Target, bacterial S23 ribosomal protein: MVDYRNYTVWKKAHALVLDIYKTTRNLPSEEKFNLISQMNRAALSVPTNIVEGCGRETQKEFLRFLHISSGSAFELEYLILVCRDLKFIDIETSEELMRQIAEIKRMLFSLIQKIKSDL

Starting minibinder: NEELKEELEEEKKKLKKLLKKMLKRMREEQKEAEKEMEELYDRADDDDDDLEEIFEEYLRNMKKKLKRIRKVVRKVFARHMKKIDELEEELS

The predicted pose of the binder on its target:
């Protein structure tokens, strides 16, 4: 089994969670509360599925959790775009978060391909 | 002014309801896609070819659903946000 702390993608996903928390903490109005809840959940799902996959016995299970993690990154990307379109966050904030998510998605794709080649 | 304030609040309520409905639908579609992937994974042979296609199809479906949902959000919510901005400007 692999220690998840050795994966750069996990480190970046963990950092993204903290940035999302800071962003959603500052969102105004209880009327936006469903969006905040969904953003926090999606962000947390990215590193937690990496951790879950690392705990599995087979590479097939590891791949399954990495794909779920990737799906959560796409969901988070969408939620950030919604926040920008509704002007809940400014353009500069959304672009930085989008950059981090794009990097994480690319790293997940590369990790998935590496594991598939080792099967 | 009272009538404009009521119209602004009603438009904000419409936007909130639409956002809540869209977020719920997105979550439901994601859960369905994950369940479908897991069911196919459970039935698949240990052959890598079937598993790779299952996982890639899951990601393709997620991307397609998110792209379609965003198109609706941009079109519909933009109109509501513009109306809210106009009403707030009239009240200022």
């Amino acid at each position: 089994m692999v220690d998840y702390r050795n994966y750069t993608v996990w480190k970046k996903a963990h950092a993204l969670v903290l940035d999302i928390y800071k962003t959603t903490r500052n969102l105004p109005s209880e009327e936006k509360f469903n969006l905040i809840s969904q953003m926090n959940r999606a962000a947390l799902s990215v590193p937690t599925n990496i951790v879950e996959g690392c705990g599995r016995e087979t590479q097939k299970e590891f791949l399954r959790f990495l794909h779920i993690s990737s799906g959560s990154a796409f969901e988070l990307e969408y939620l950030i775009l919604v926040c920008r379109d509704l002007k809940f966050i400014d353009i500069e904030t959304s672009e930085e978060l989008m950059r981090q998510i794009a990097e994480i998605k690319r790293m997940l794709f590369s990790l998935i391909q590496k594991i598939k080649s080792d099967l | 002014n009272e009538e404009l304030k009521e119209e602004l609040e009603e438009e904000k309520k419409k936007l909130k309801k639409l956002l809540k409905k869209m977020l719920k639908r997105m979550r439901e579609e994601q859960k369905e896609a994950e369940k479908e992937m897991e069911e196919l994974y459970d039935r698949a042979d240990d052959d890598d070819d079937d598993l790779e296609e299952i996982f890639e199809e899951y990601l393709r479906n997620m991307k397609k659903k998110l792209k379609r949902i965003r198109k609706v959000v941009r079109k519909v919510f933009a109109r509501h946000m513009k109306k809210i901005d106009e009403l707030e400007e009239e009240l200022s």

Nothing here was measured experimentally; all structures and binding effects are computational predictions.

## Mutant 1

R27K/K63I was predicted to impair binding. Binder R27, in helix 1, had rested against target R41 despite their like charges, and K63, in helix 2, against target F74. The mutant could not be placed reliably on the target, so neither change could be singled out. The starting design remained the running best.

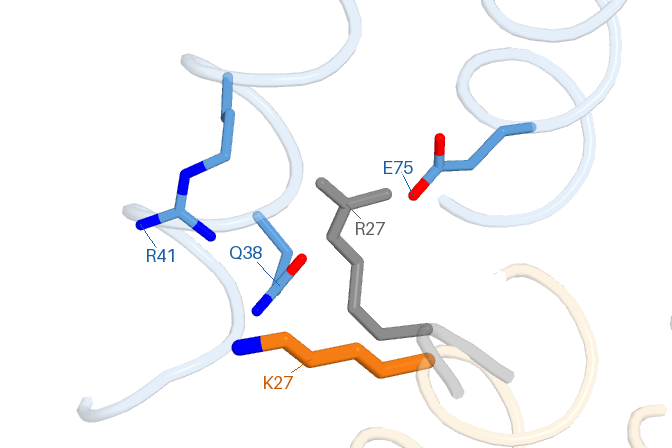
R27K near target Q38, R41 and E75, with the old side chain gray, the new one orange and target residues blue. Only one of the repeated predictions is pictured each time, with dashes for its possible hydrogen bonds; the text counts only contacts that most of the models share.

## Mutant 2

K20E/E34Y left predicted affinity about the same. In helix 1, binder residue 20 stayed at the fringe of target N34, while Y34 packed against target I68, which glutamate had only grazed. Binder D85 lost its salt bridge to target K87, possibly offsetting that gain. Neither change was kept.

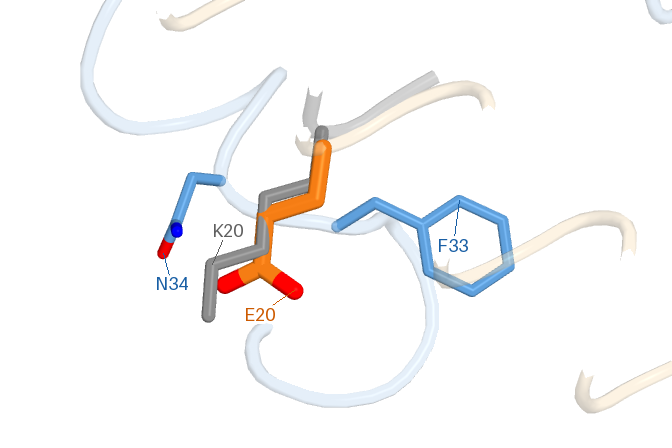
K20E beside target F33 and N34.

## Mutant 3

Y58F underperformed in silico and was dropped. Binder Y58, in helix 2, had only brushed target H67, I68 and G71, yet removing its hydroxyl left no reliable binding pose. Such light contacts did not explain the loss.

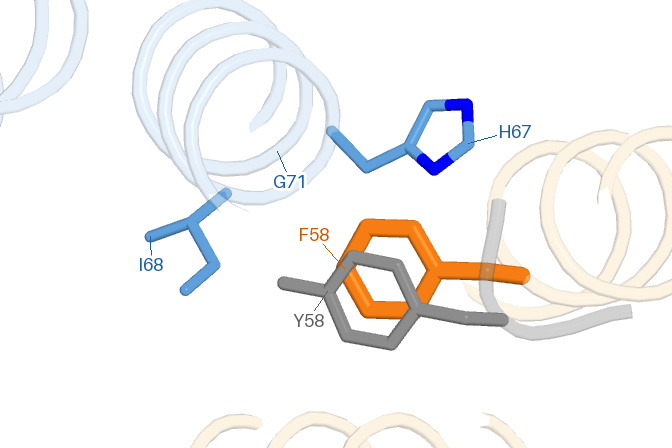
Y58F near target H67, I68 and G71.

## Mutant 4

K16N had no clear effect on predicted binding and was not kept. The helix 1 lysine had grazed target E31, and asparagine lay just as loosely near target E30, E31 and N34, suggesting little reliance on this charge.

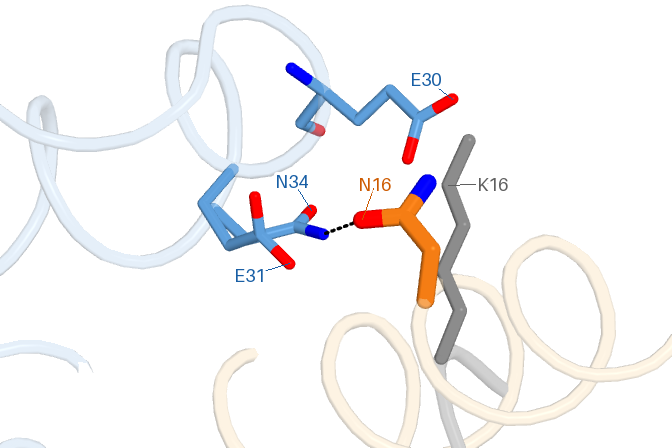
K16N near target E30, E31 and N34.

## Mutant 5

L23E/L66V/R70E was predicted to destabilize the complex severely and was discarded. Binder L23 had packed against target N34 and L35, L66 against target F74 and Y78, and R70 had formed a salt bridge with target D85. No dependable pose emerged. Burying a carboxylate, shrinking a hydrophobic side chain and facing an acid with another acid could each have contributed.

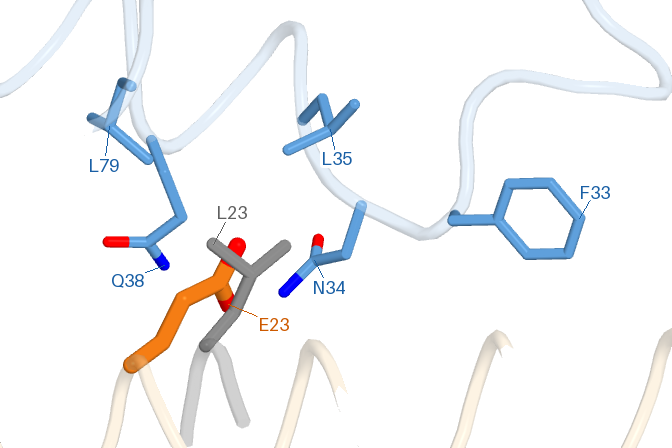
L23E among target F33, N34, L35, Q38 and L79.

## Mutant 6

D45G was predicted to improve binding and became the running best. This residue, in the loop between the binder's helices, made only glancing contact with target K60 before and after. The backbone of binder L23 gained a hydrogen bond to target Q38, while binder M26 and Q30 lost contact with target E75. Glycine may have eased the turn, but the contacts offered no clear explanation.

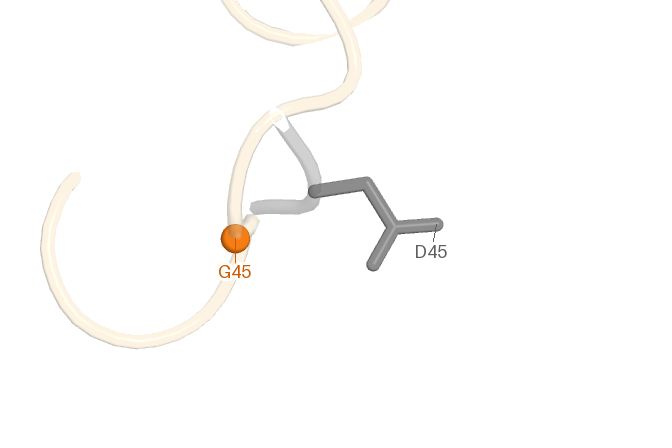
D45G, with no target residue close enough to be drawn.

## Mutant 7

With E52I/I69E, predicted affinity rose, and both helix 2 changes were carried forward. Binder I52 gave up glutamate's salt bridge to target K116 but packed against both K116 and L119, a plausible fit for a hydrophobic side chain. Binder E69 leaned on target Y78, where isoleucine had held no steady contact in the running best. Their contributions could not be separated.

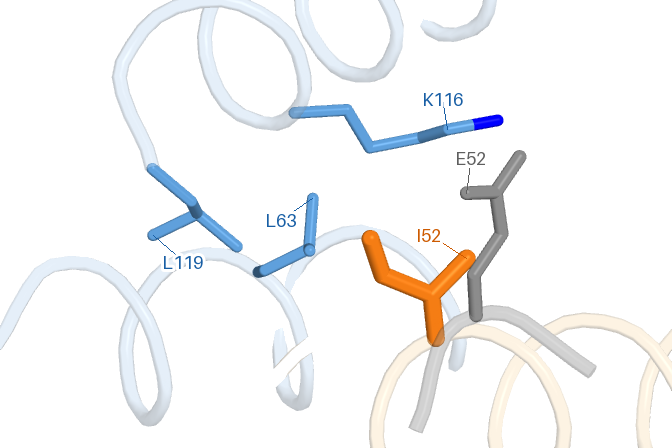
E52I near target L63, K116 and L119.

## Mutant 8

Y41W/F55Y was expected to be a much weaker binder and was dropped. Binder W41, in helix 1, still packed against target E61 and R64. Binder Y55, in helix 2, kept phenylalanine's contacts with target L63, R64 and H67 and added a hydrogen bond to the target K60 backbone. The contacts did not account for the drop, although two enlarged side chains may have crowded this patch.

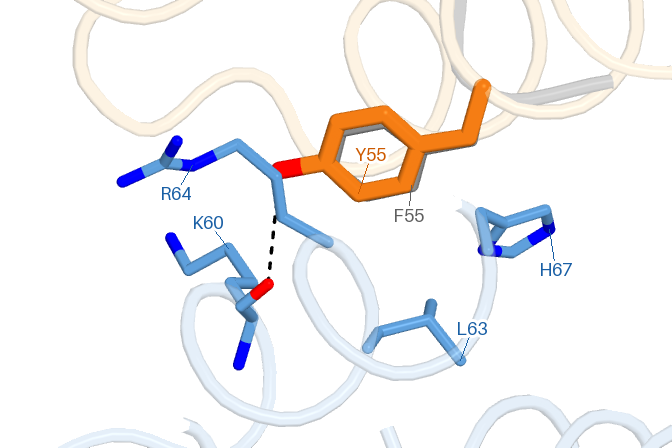
F55Y against target K60, L63, R64 and H67.

## Mutant 9

K16R/F55L outperformed the running best in silico and replaced it. Binder K16, by then salt-bridged to target E31, gave way to an arginine resting on target E30. Binder L55 retained the contacts with target L63, R64 and H67, and binder Y41 gained a hydrogen bond to the target K60 backbone. The smaller leucine may have fitted more comfortably, though it was not tested alone.

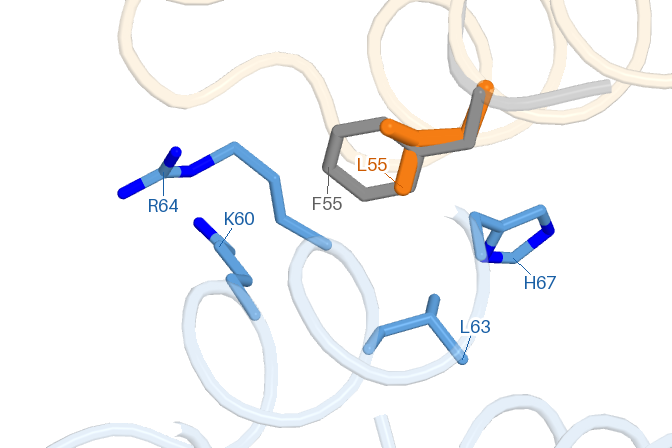
F55L against target K60, L63, R64 and H67.

## Mutant 10

M62E/E69V/R70N lowered predicted affinity, and none of these helix 2 changes was kept. Binder E62 lost most of methionine's packing on target G71, while V69 still touched target Y78. Binder N70 lost arginine's salt bridge to target D85 and its packing on Y78, and scarcely reached target L81. Either lost anchor could have mattered.

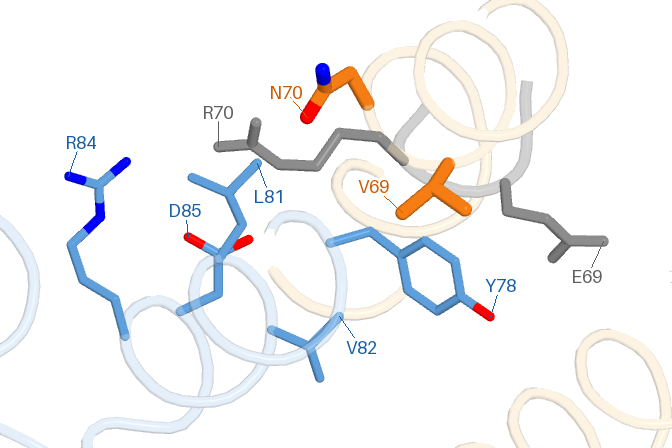
R70N and E69V near target Y78, L81, V82, R84 and D85.

## Mutant 11

Q30F/Y41F/V73A was predicted to stabilize the complex and became the running best. In helix 1, binder F30 packed against target E75, as glutamine had. Binder F41 gave up tyrosine's hydrogen bonds to target K60 and E61 and lay against K60 and R64, whose long aliphatic stems can suit a nonpolar ring. Binder residue 73 remained marginal to target Y78. Binder Y58 also settled onto target H67, and L66 onto target E75. Better packing may have outweighed the lost hydrogen bonds.

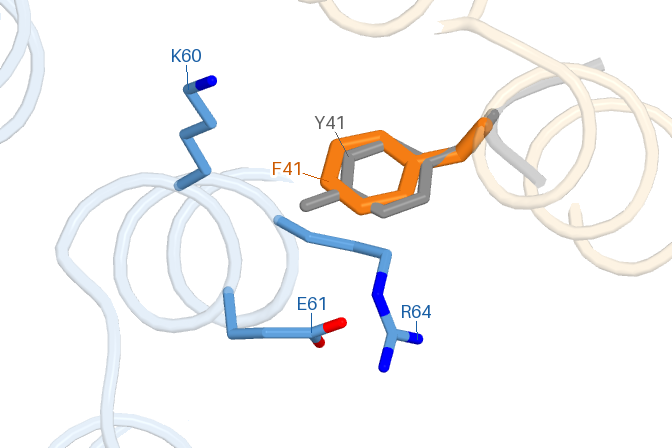
Y41F near target K60, E61 and R64.

## Mutant 12

Under M26A/E38N, predicted binding was essentially unchanged, and both helix 1 changes were left behind. Binder A26 still touched target Y78. Binder N38 replaced glutamate's salt bridge to target R64 with a hydrogen bond, while binder D42 formed a new salt bridge to that arginine, perhaps compensating.

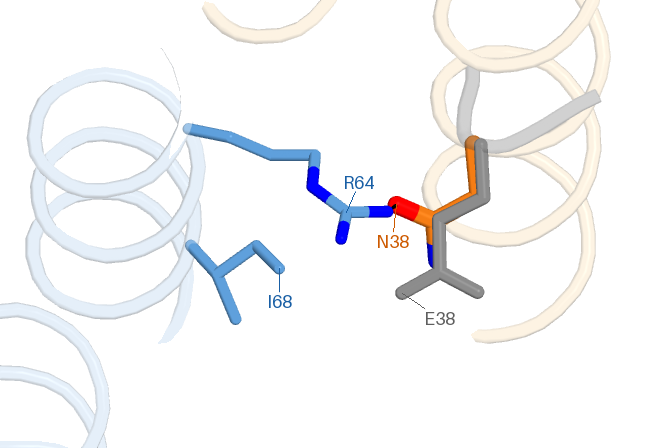
E38N near target R64 and I68.

## Mutant 13

M26A/L51S/M62F was expected to be a weaker binder and was not kept. Binder A26 again touched target Y78, but S51 lost leucine's packing on target K60, and F62 contacted target F74 instead of G71. Since M26A had been tolerated alongside E38N, the two helix 2 changes were the likelier cause.

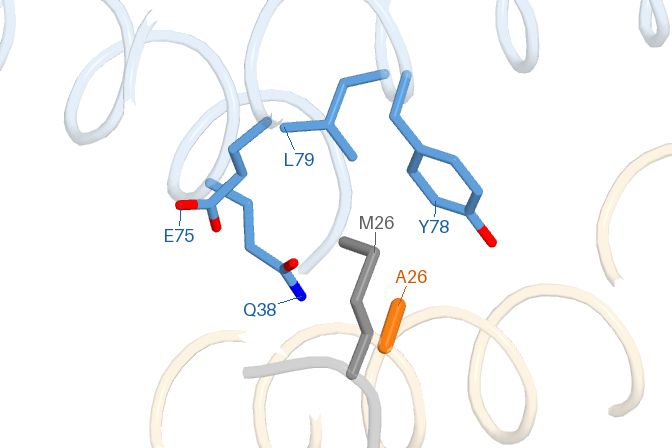
M26A near target Q38, E75, Y78 and L79.

## Mutant 14

R27M/D46E/A73R was predicted to impair binding and was set aside. Binder M27 removed the like-charge pairing with target R41 and packed against target Q38, E75, Y78 and L79. In the binder loop, residue 46 still only skimmed target K60. Binder R73 formed a salt bridge to target D85 but approached the positive target R84. That repulsion, or the loss of binder contacts with target E30, N34 and E75, may have outweighed the gains.

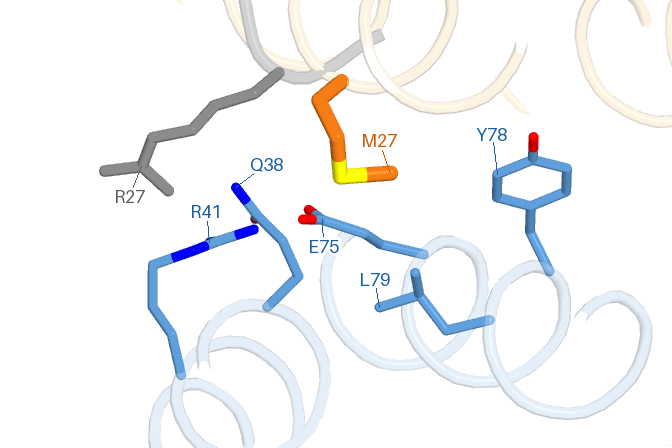
R27M among target Q38, R41, E75, Y78 and L79.

## Mutant 15

E38N/M81L performed about as well as the running best in silico and was not adopted. Binder N38 again hydrogen-bonded to target R64 in place of the salt bridge. Near the end of helix 2, binder L81 kept methionine's packing on target L86 but not on K87, suggesting that either hydrophobic side chain could serve.

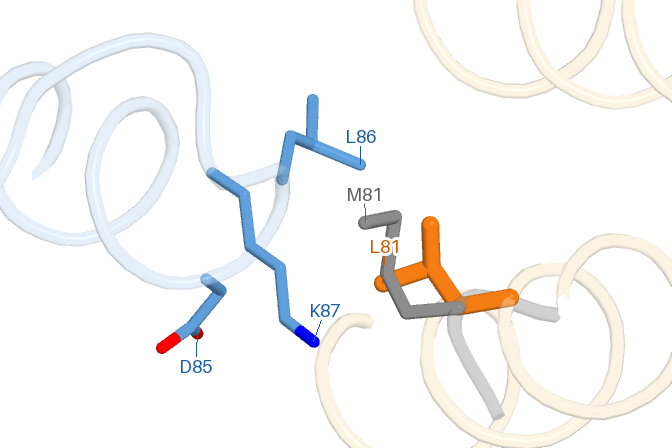
M81L near target D85, L86 and K87.

## Mutant 16

L66A was predicted to destabilize the complex and was dropped. Binder L66, midway along helix 2, had spanned target F74, E75 and Y78, whereas alanine reached only Y78. Binder F77 also lost contact with target V82. Leucine's bulk was probably needed to cover this aromatic patch.

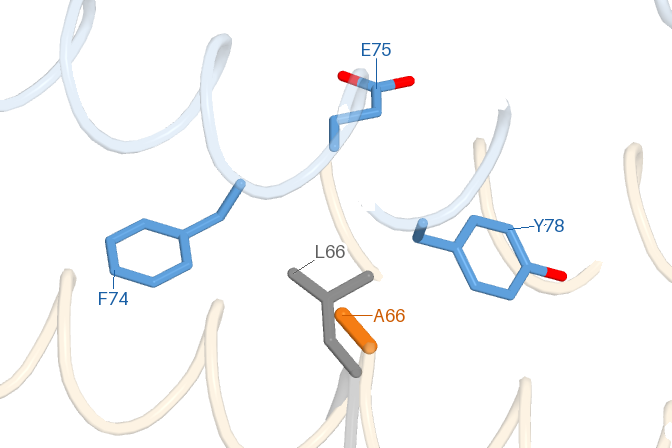
L66A against target F74, E75 and Y78.

## What the predictions favored

Mutant 11 was the overall best, carrying K16R/Q30F/Y41F/D45G/E52I/F55L/I69E/V73A. It was expected to be a much stronger binder than the starting design, and its interface was modelled with confidence.

Final sequence: NEELKEELEEEKKKLRKLLKKMLKRMREEFKEAEKEMEELFDRAGDDDDDLIEILEEYLRNMKKKLKRERKVARKVFARHMKKIDELEEELS

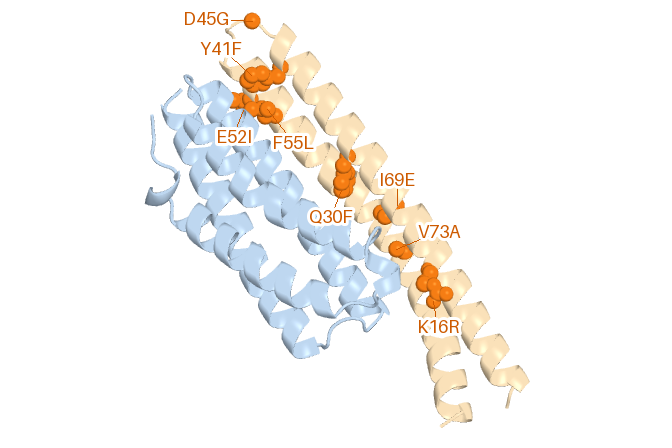
The final complex, with the target pale blue, the binder pale orange and side chains that differ from the start as orange spheres.

The predictions favored hydrophobic side chains of well-matched size along both binder helices. These included F41, L51 and L55 against the target's K60–H67 stretch, I52 against target K116 and L119, M62 over target G71, and L66 across target F74 and Y78. Binder L23 covered target N34 and L35, F30 lay on target E75, and L15, L19, F77 and M81 gathered around target L86.

Among polar residues, the predictions favored keeping binder Y58 and the long, positive R70 opposite target D85. Binder position 38 tolerated either glutamate or asparagine facing target R64, and glycine was preferred to aspartate at loop position 45.

The changes to avoid most clearly were shrinking binder L66 to alanine and removing the hydroxyl of Y58, each tested alone. Evidence from combined changes also argued against enlarging binder residues 41 and 55 together, placing acidic or small polar residues at 23, 51, 62 or 70, and replacing R27. An extra salt bridge or hydrogen bond did not by itself ensure higher predicted affinity.